# Substitutions in a minibinder against a Tenacibaculum DUF3108 protein

A loop phenylalanine, met by both the second and third helices of an 83-residue minibinder, is the most distinctive residue of this site on a DUF3108 domain-containing protein from Tenacibaculum. All structures and binding outcomes described here are computer predictions, not measurements.

Target sequence: MKTKFQKIIIVLLLINITQVCSQEYVYDIKIFGKKIGTVITNRIQEDGKTIYKTSSFSSIRFFGKKEITTYIETVYKNNILQSSFYEVKKNKKIREKAILKYRKNKYHIITNGKEIYHDKPIFKSTVMLTHNKPKNKEVVFEEVKGFYKIVSKINENKFDLINPKSRYKDTYIYNKDGILKKCIIRRNFFDIKMILRKG

Starting binder sequence: SYLDLFSEDDELARMFARYMKREYPTEAAFVRALDRMMARFERNPPPGNGSFFGDVDFLNEADAAAYVAMKKLKKNSKLVFAQ

Folding the sequences together gives this model.
């Protein structure tokens, strides 16, 4: 009797241990305080890998209808970036596509038909920052164009990510749990904001 | 209504116009703000693409659409602040 109960508890614990661990967050995309779209992010931990998925949909009219759908997925193993897939559709047509693969200690990046090679391990990249607060002066790899952004800490939960060539910066603001609460994409005269949906 | 300067299909322009009037409630402040913003746009090319939101011509087109709206609002600032 007691031995069967212990076996059931052990099986239930083992089932819980083998379950896919997933963390999903939903953001509103806003311009001038008005929602134009949604971003859904996932961190999935499975079989020694961490997978980051981000999907977005935006719709607004200017110079015609603009429906933008994005998808990016990256895979990490042993804290090293293994692969990335990126696709953007505008009005249901593919406009941008980028693929990154790590093989034999080298990265091969294909972005819109161009090839880029990179031979140093990548530990942190843009898409994972929704679930992971960066550190001051850290470099963060931009998965699509194959360059590094520099992190500048403003305070414990607020960071600028700086493009070193253009000097443009995006601001990342985190909650107490280290999850991205707000991202500000700075343009010359307006901002695009990604704001964590409550609930 | 000053929003009639823009078609219903130009949501970004109407959103921008409403924002500008809210933030700069006098014609003088409104025109000065538009002048500053247009000068900044003309000095600085649009930022390069990033990957976080899907980095496409969308962001650059939004900048261009906002610039066109600024020019129209400046030309019609008296209409914007009419009763």
């Amino acid at each position: 009797m007691k031995t069967k109960f212990q076996k059931i508890i052990i099986v239930l614990l083992l089932i819980n241990i083998t379950q896919v661990c997933s963390q999903e967050y939903v953001y509103d995309i806003k311009i001038f305080g008005k929602k134009i779209g949604t971003v859904i992010t996932n961190r999935i931990q499975e079989d020694g890998k961490t997978i980051y998925k981000t999907s977005s949909f935006s719709s607004i009219r200017f110079f015609g209808k603009k429906e933008i759908t994005t998808y990016i997925e990256t895979v990490y193993k042993n804290n090293i970036l293994q692969s990335s897939f990126y696709e953007v559709k505008k009005n249901k047509k593919i406009r941008e596509k980028a693929i990154l693969k790590y093989r034999k200690n080298k990265y091969h990046i294909i972005t819109n038909g161009k090839e880029i090679y990179h031979d140093k391990p990548i530990f942190k990249s843009t898409v994972m920052l929704t679930h992971n607060k960066p550190k001051n002066k850290e470099v963060v790899f931009e998965e699509v164009k194959g360059f590094y952004k520099i992190v500048s800490k403003i305070n414990e939960n607020k960071f600028d990510l700086i493009n070193p060539k253009s000097r443009y910066k995006d601001t990342y603001i985190y909650n107490k749990d280290g999850i991205l609460k707000k991202c500000i994409i700075r343009r010359n005269f307006f901002d695009i904001k990604m704001i964590l949906r409550k609930g | 209504s000053y929003l009639d300067l823009f078609s219903e299909d130009d949501e970004l322009a109407r959103m921008f116009a409403r924002y500008m009037k809210r933030e700069y409630p006098t014609e003088a402040a409104f025109v000065r703000a538009l002048d500053r913003m247009m000068a900044r746009f003309e000095r600085n090319p649009p930022p390069g693409n990033g990957s976080f939101f899907g980095d496409v011509d969308f962001l650059n087109e939004a900048d261009a659409a906002a610039y066109v709206a600024m020019k129209k609002l400046k030309k019609n600032s008296k209409l914007v602040f009419a009763q």

That phenylalanine is target F189. Each trial makes substitutions in the parent, the best binder so far, and is judged against it.

Trial 1. D55H is expected to make no real difference. The binder's loop aspartate only grazes target V88 and E96. Histidine rests against V88, but binder V56 loses its backbone hydrogen bond to target E96, so gain and loss may cancel. The parent is kept.

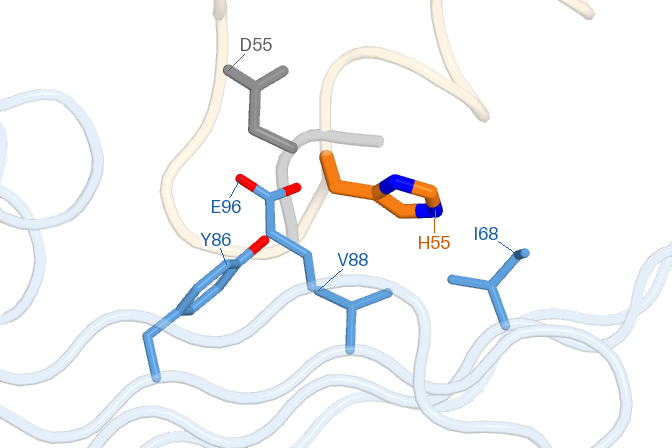
D55H beside target V88 and E96, with the old side chain gray, the new one orange and target residues blue. Here and below, any dashes link polar atoms that lie close in one sampled model; only those that persist from model to model count as bonds in the text.

Trial 2. D63E, in helix 3, is predicted to be neutral and is not retained. Both acids form a salt bridge with target R187 and touch F189. The longer glutamate also reaches target F190 and the N188 backbone, without evident benefit.

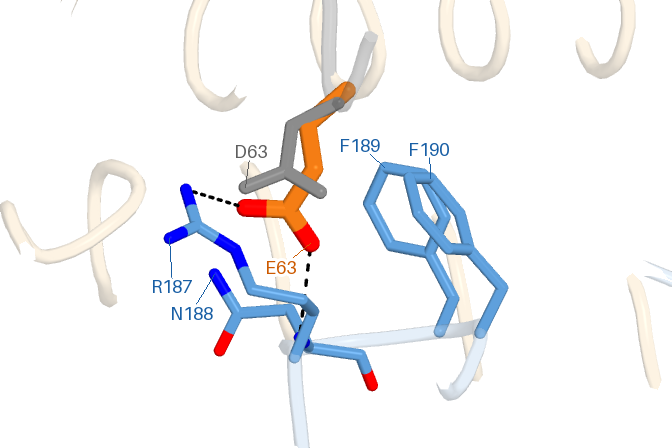
D63E with target R187, N188, F189 and F190.

Trial 3. With E61D, predicted binding is about the same, and the parent stands. The shorter helix 3 acid keeps its contact with target F62 and its salt bridge to K90. It loses the bridge to target K66, which therefore seems dispensable.

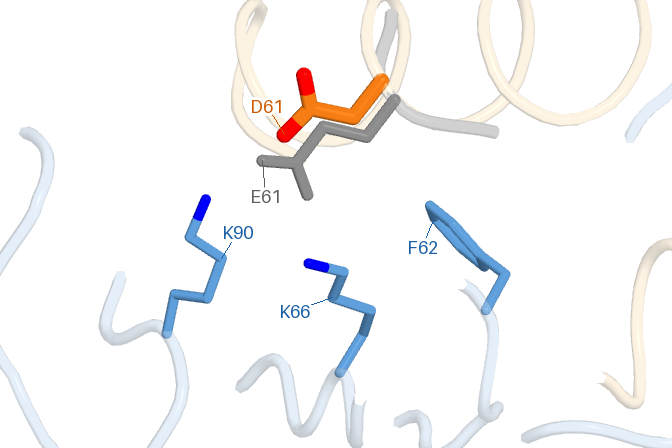
E61D with target F62, K66 and K90.

Trial 4. A66L is expected to help. Alanine in helix 3 already touches target F189 and F190, and leucine extends to target F32 as well. The larger nonpolar side chain probably fills space between these aromatic rings. This variant becomes the parent.

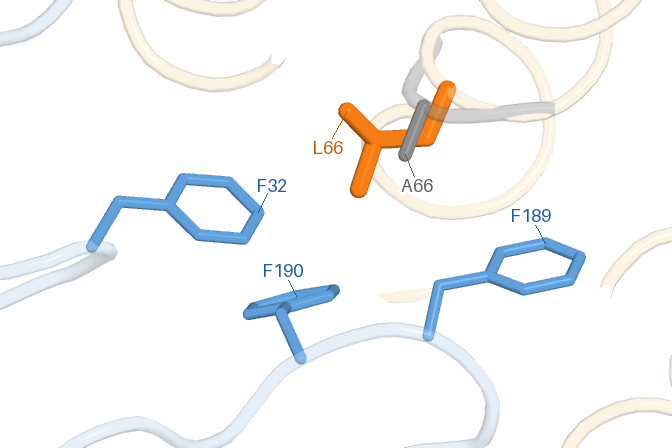
A66L with target F32, F189 and F190.

Trial 5. M70F is expected neither to help nor to hurt. Methionine and phenylalanine both lie against target F189, and the ring finds no further partner from this helix 3 position. The parent keeps methionine.

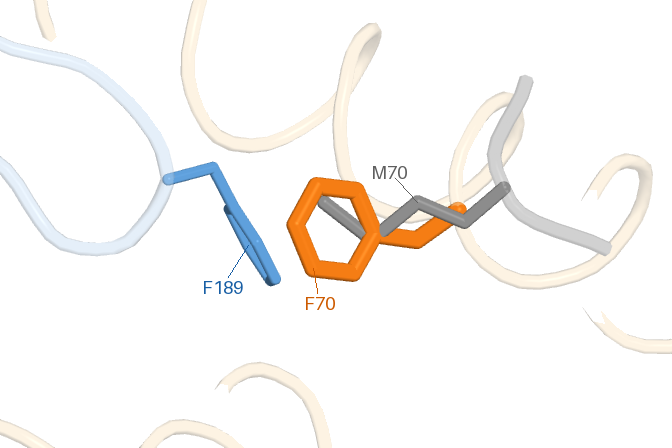
M70F with target F189.

Trial 6. D10L/M15K is expected to hurt severely and is dropped. In the parent, loop residue D10 only brushes target R61 and F62, while M15 in helix 1 sits against target I31, K34 and I60. The variant cannot be placed reliably, so its contacts are unknown. A lysine among isoleucines and beside another positive charge is a plausible cause, but neither substitution is tested alone.

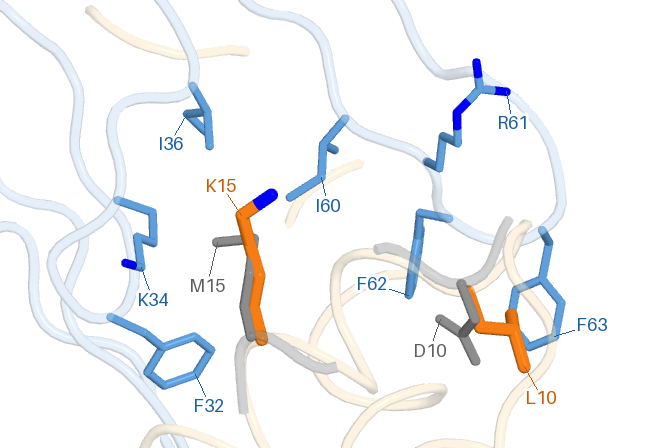
D10L/M15K with target F32, K34, I60, R61 and F62.

Trial 7. No appreciable change is predicted for M37L, which is set aside. Leucine preserves methionine's contact with target F189, suggesting that either nonpolar side chain serves at this point in helix 2.

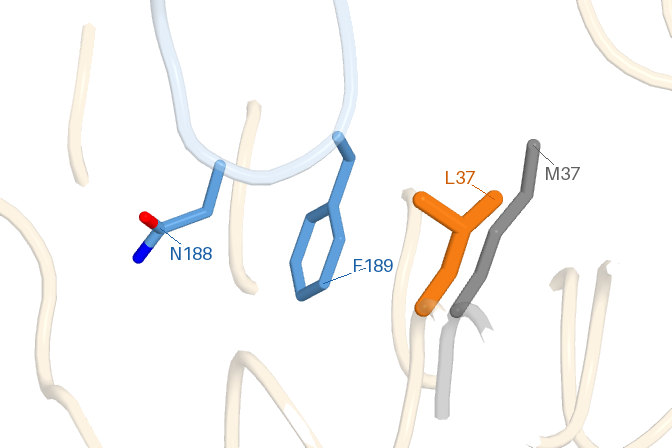
M37L with target N188 and F189.

Trial 8. E11F/L12Y is expected to hurt greatly. Both original helix 1 residues form backbone-to-backbone hydrogen bonds with target R61. The aromatic replacements still touch the target, F11 at K34 and R61 and Y12 at I31, I60 and F62, but those bonds vanish and binder M15 leaves target I60. Added bulk may disrupt the backbone pairing, though the substitutions' separate effects are unknown. Neither is kept.

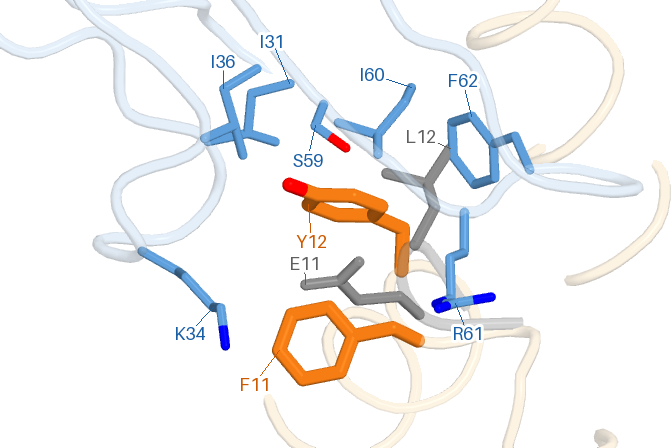
E11F/L12Y with target I31, K34, I60, R61 and F62.

Trial 9. Y67R leaves predicted binding essentially unchanged. The helix 3 tyrosine leans on target F189, whereas arginine finds no lasting partner, so this aromatic contact appears to contribute little. The parent stays.

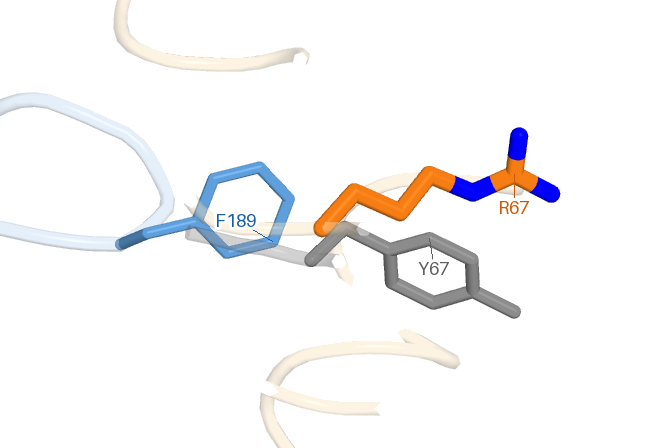
Y67R with target F189.

Trial 10. The loop substitution G48E is expected to help and is carried forward. Glycine makes no persistent contact, while glutamate lies against target F147, N163 and Y168 and hydrogen-bonds to N163 and S166. Binder N49 also gains a hydrogen bond to target D170. Better anchoring of the loop may outweigh losses elsewhere, including the bond from binder N60 to target R187.

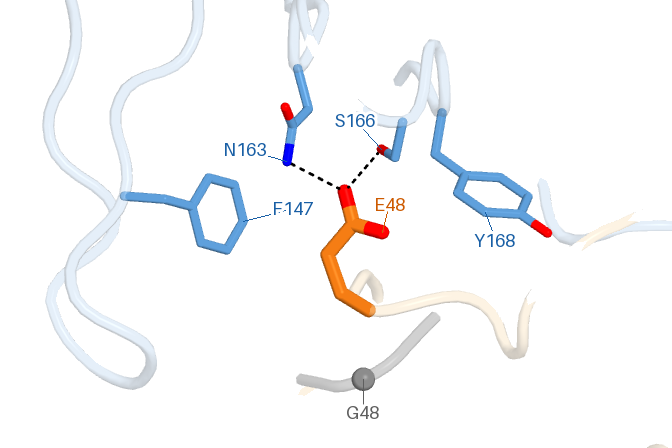
G48E with target F147, N163, S166 and Y168, the old binder overlaid on the new pose.

Trial 11. D55Q is expected to hurt, so aspartate remains. In this parent it forms a salt bridge with target R95, whereas neutral glutamine only skims target Y86, V88 and E96. Losing the charge pair is a likely cost. Histidine may be tolerated in trial 1 because that earlier parent has no such bridge to lose.

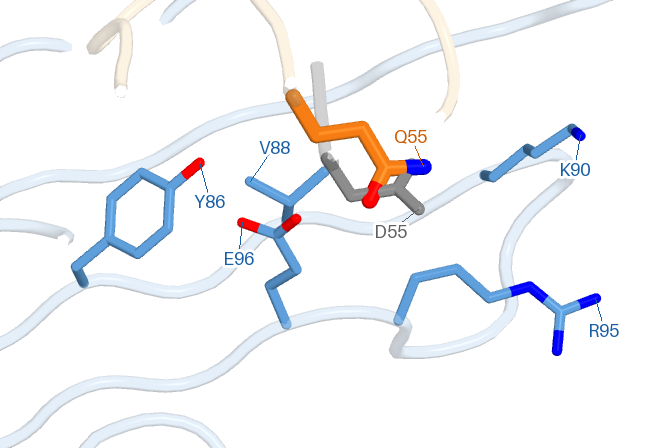
D55Q with target Y86, V88, R95 and E96.

Trial 12. F52D, in the same loop, is expected to hurt and is discarded. Phenylalanine nestles against target T54, I72 and V127, with its backbone hydrogen-bonded to target S56 and T70. Aspartate gives up these contacts and sits near target E142. Lost nonpolar burial and repulsion between the acids probably both contribute.

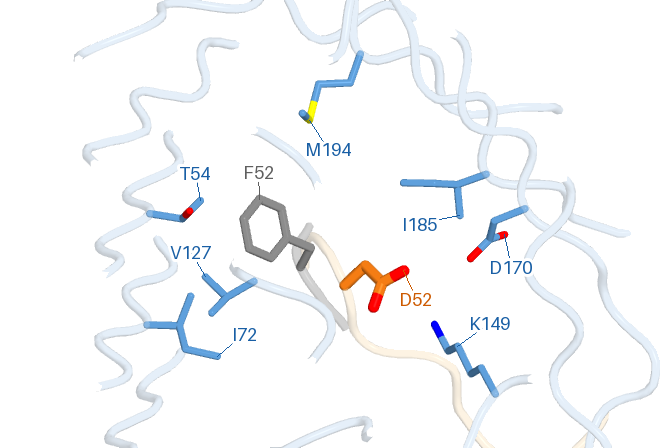
F52D with target T54, I72 and V127.

Trial 13. R40A/N49E is predicted to have little net effect. Alanine in helix 2 loses arginine's hydrogen bond to the target N188 backbone. In the loop, glutamate exchanges asparagine's contacts with target D170, I185, R186 and R187 for a salt bridge to K149 and a hydrogen bond to N163. The substitutions may offset each other or each matter little, and neither is adopted.

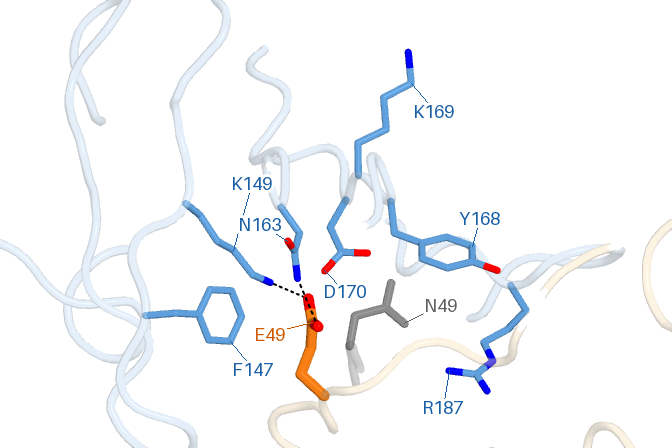
N49E with target K149, N163, D170 and R187.

Trial 14. F53L is expected to hurt. The loop phenylalanine spans target I29, I185, I192 and M194, of which leucine reaches only I185. This broad hydrophobic patch seems to need the size or shape of the ring, which the parent retains.

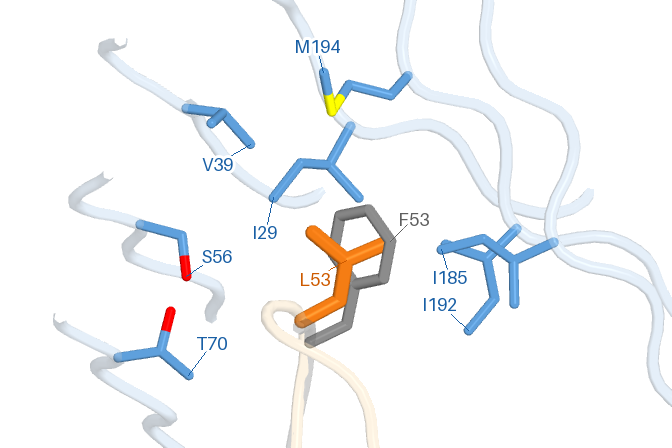
F53L with target I29, I185, I192 and M194.

Trial 15. G54A is expected to help and enters the parent. Glycine lies loosely near target I68, T70, Y86 and V88, whereas alanine meets target I192, and binder S51 gains contact with target I185. The change of neighbours suggests that the loop shifts. The methyl group may both add packing and limit backbone flexibility.

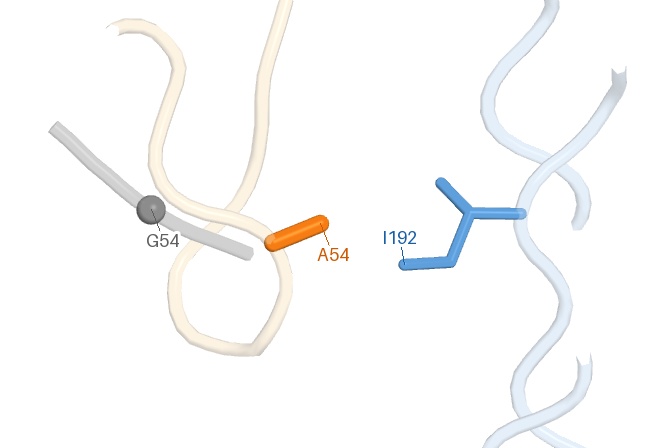
G54A with target I192, the old binder overlaid on the new pose.

Trial 16. Together, V56D/M70A are expected to help, and both are kept. Valine at the start of helix 3 has only glancing contact with target K145 and R187, while aspartate forms a salt bridge with R187. Alanine at position 70 still touches target F189, which binder F16 and M38 now also reach. The new charge pair is a plausible contributor, but no variant separates the two substitutions.

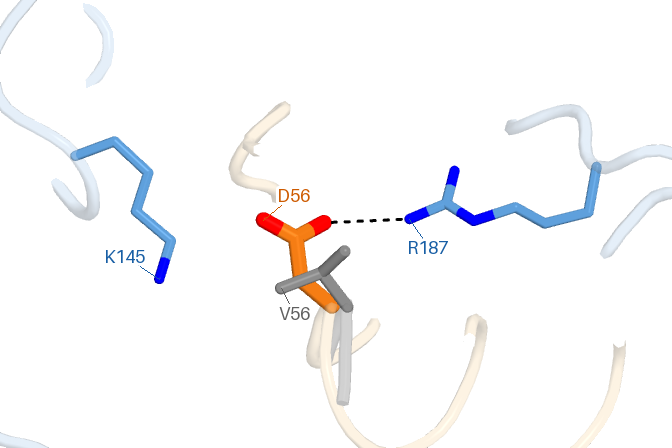
V56D with target K145 and R187.

The best design overall carries G48E/G54A/V56D/A66L/M70A. It is predicted to bind far better than the starting design, and its interface is modelled with confidence.

Final binder sequence: SYLDLFSEDDELARMFARYMKREYPTEAAFVRALDRMMARFERNPPPENGSFFADDDFLNEADAALYVAAKKLKKNSKLVFAQ

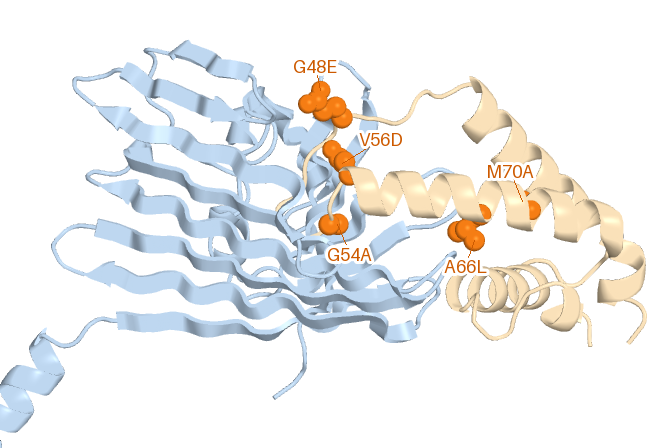
The final complex, with the target pale blue, the binder pale orange and side chains that differ from the start as orange spheres.

Against this target, the predictions favor hydrophobic side chains sized to their patches. Binder F52 covers target T54, I72 and V127, binder F53 covers target I29, I185 and M194, and alanine is preferred to glycine at position 54. Leucine at 66 spans target F32, F189 and F190. In helix 1, the favored arrangement keeps the backbones of E11 and L12 paired with target R61 and nonpolar M15 against target I31 and I60.

Around these contacts, the predictions favor acids at binder positions 48 and 55, although their partners shift between designs, and possibly at 56, facing target R187. Binder positions 37, 61, 63, 67 and 70 tolerate the replacements tried. The changes predicted to be worth avoiding are an acid at 52, a smaller side chain at 53, glutamine at 55 and, on the evidence of paired substitutions only, a positive charge at 15 or aromatic bulk at 11 and 12.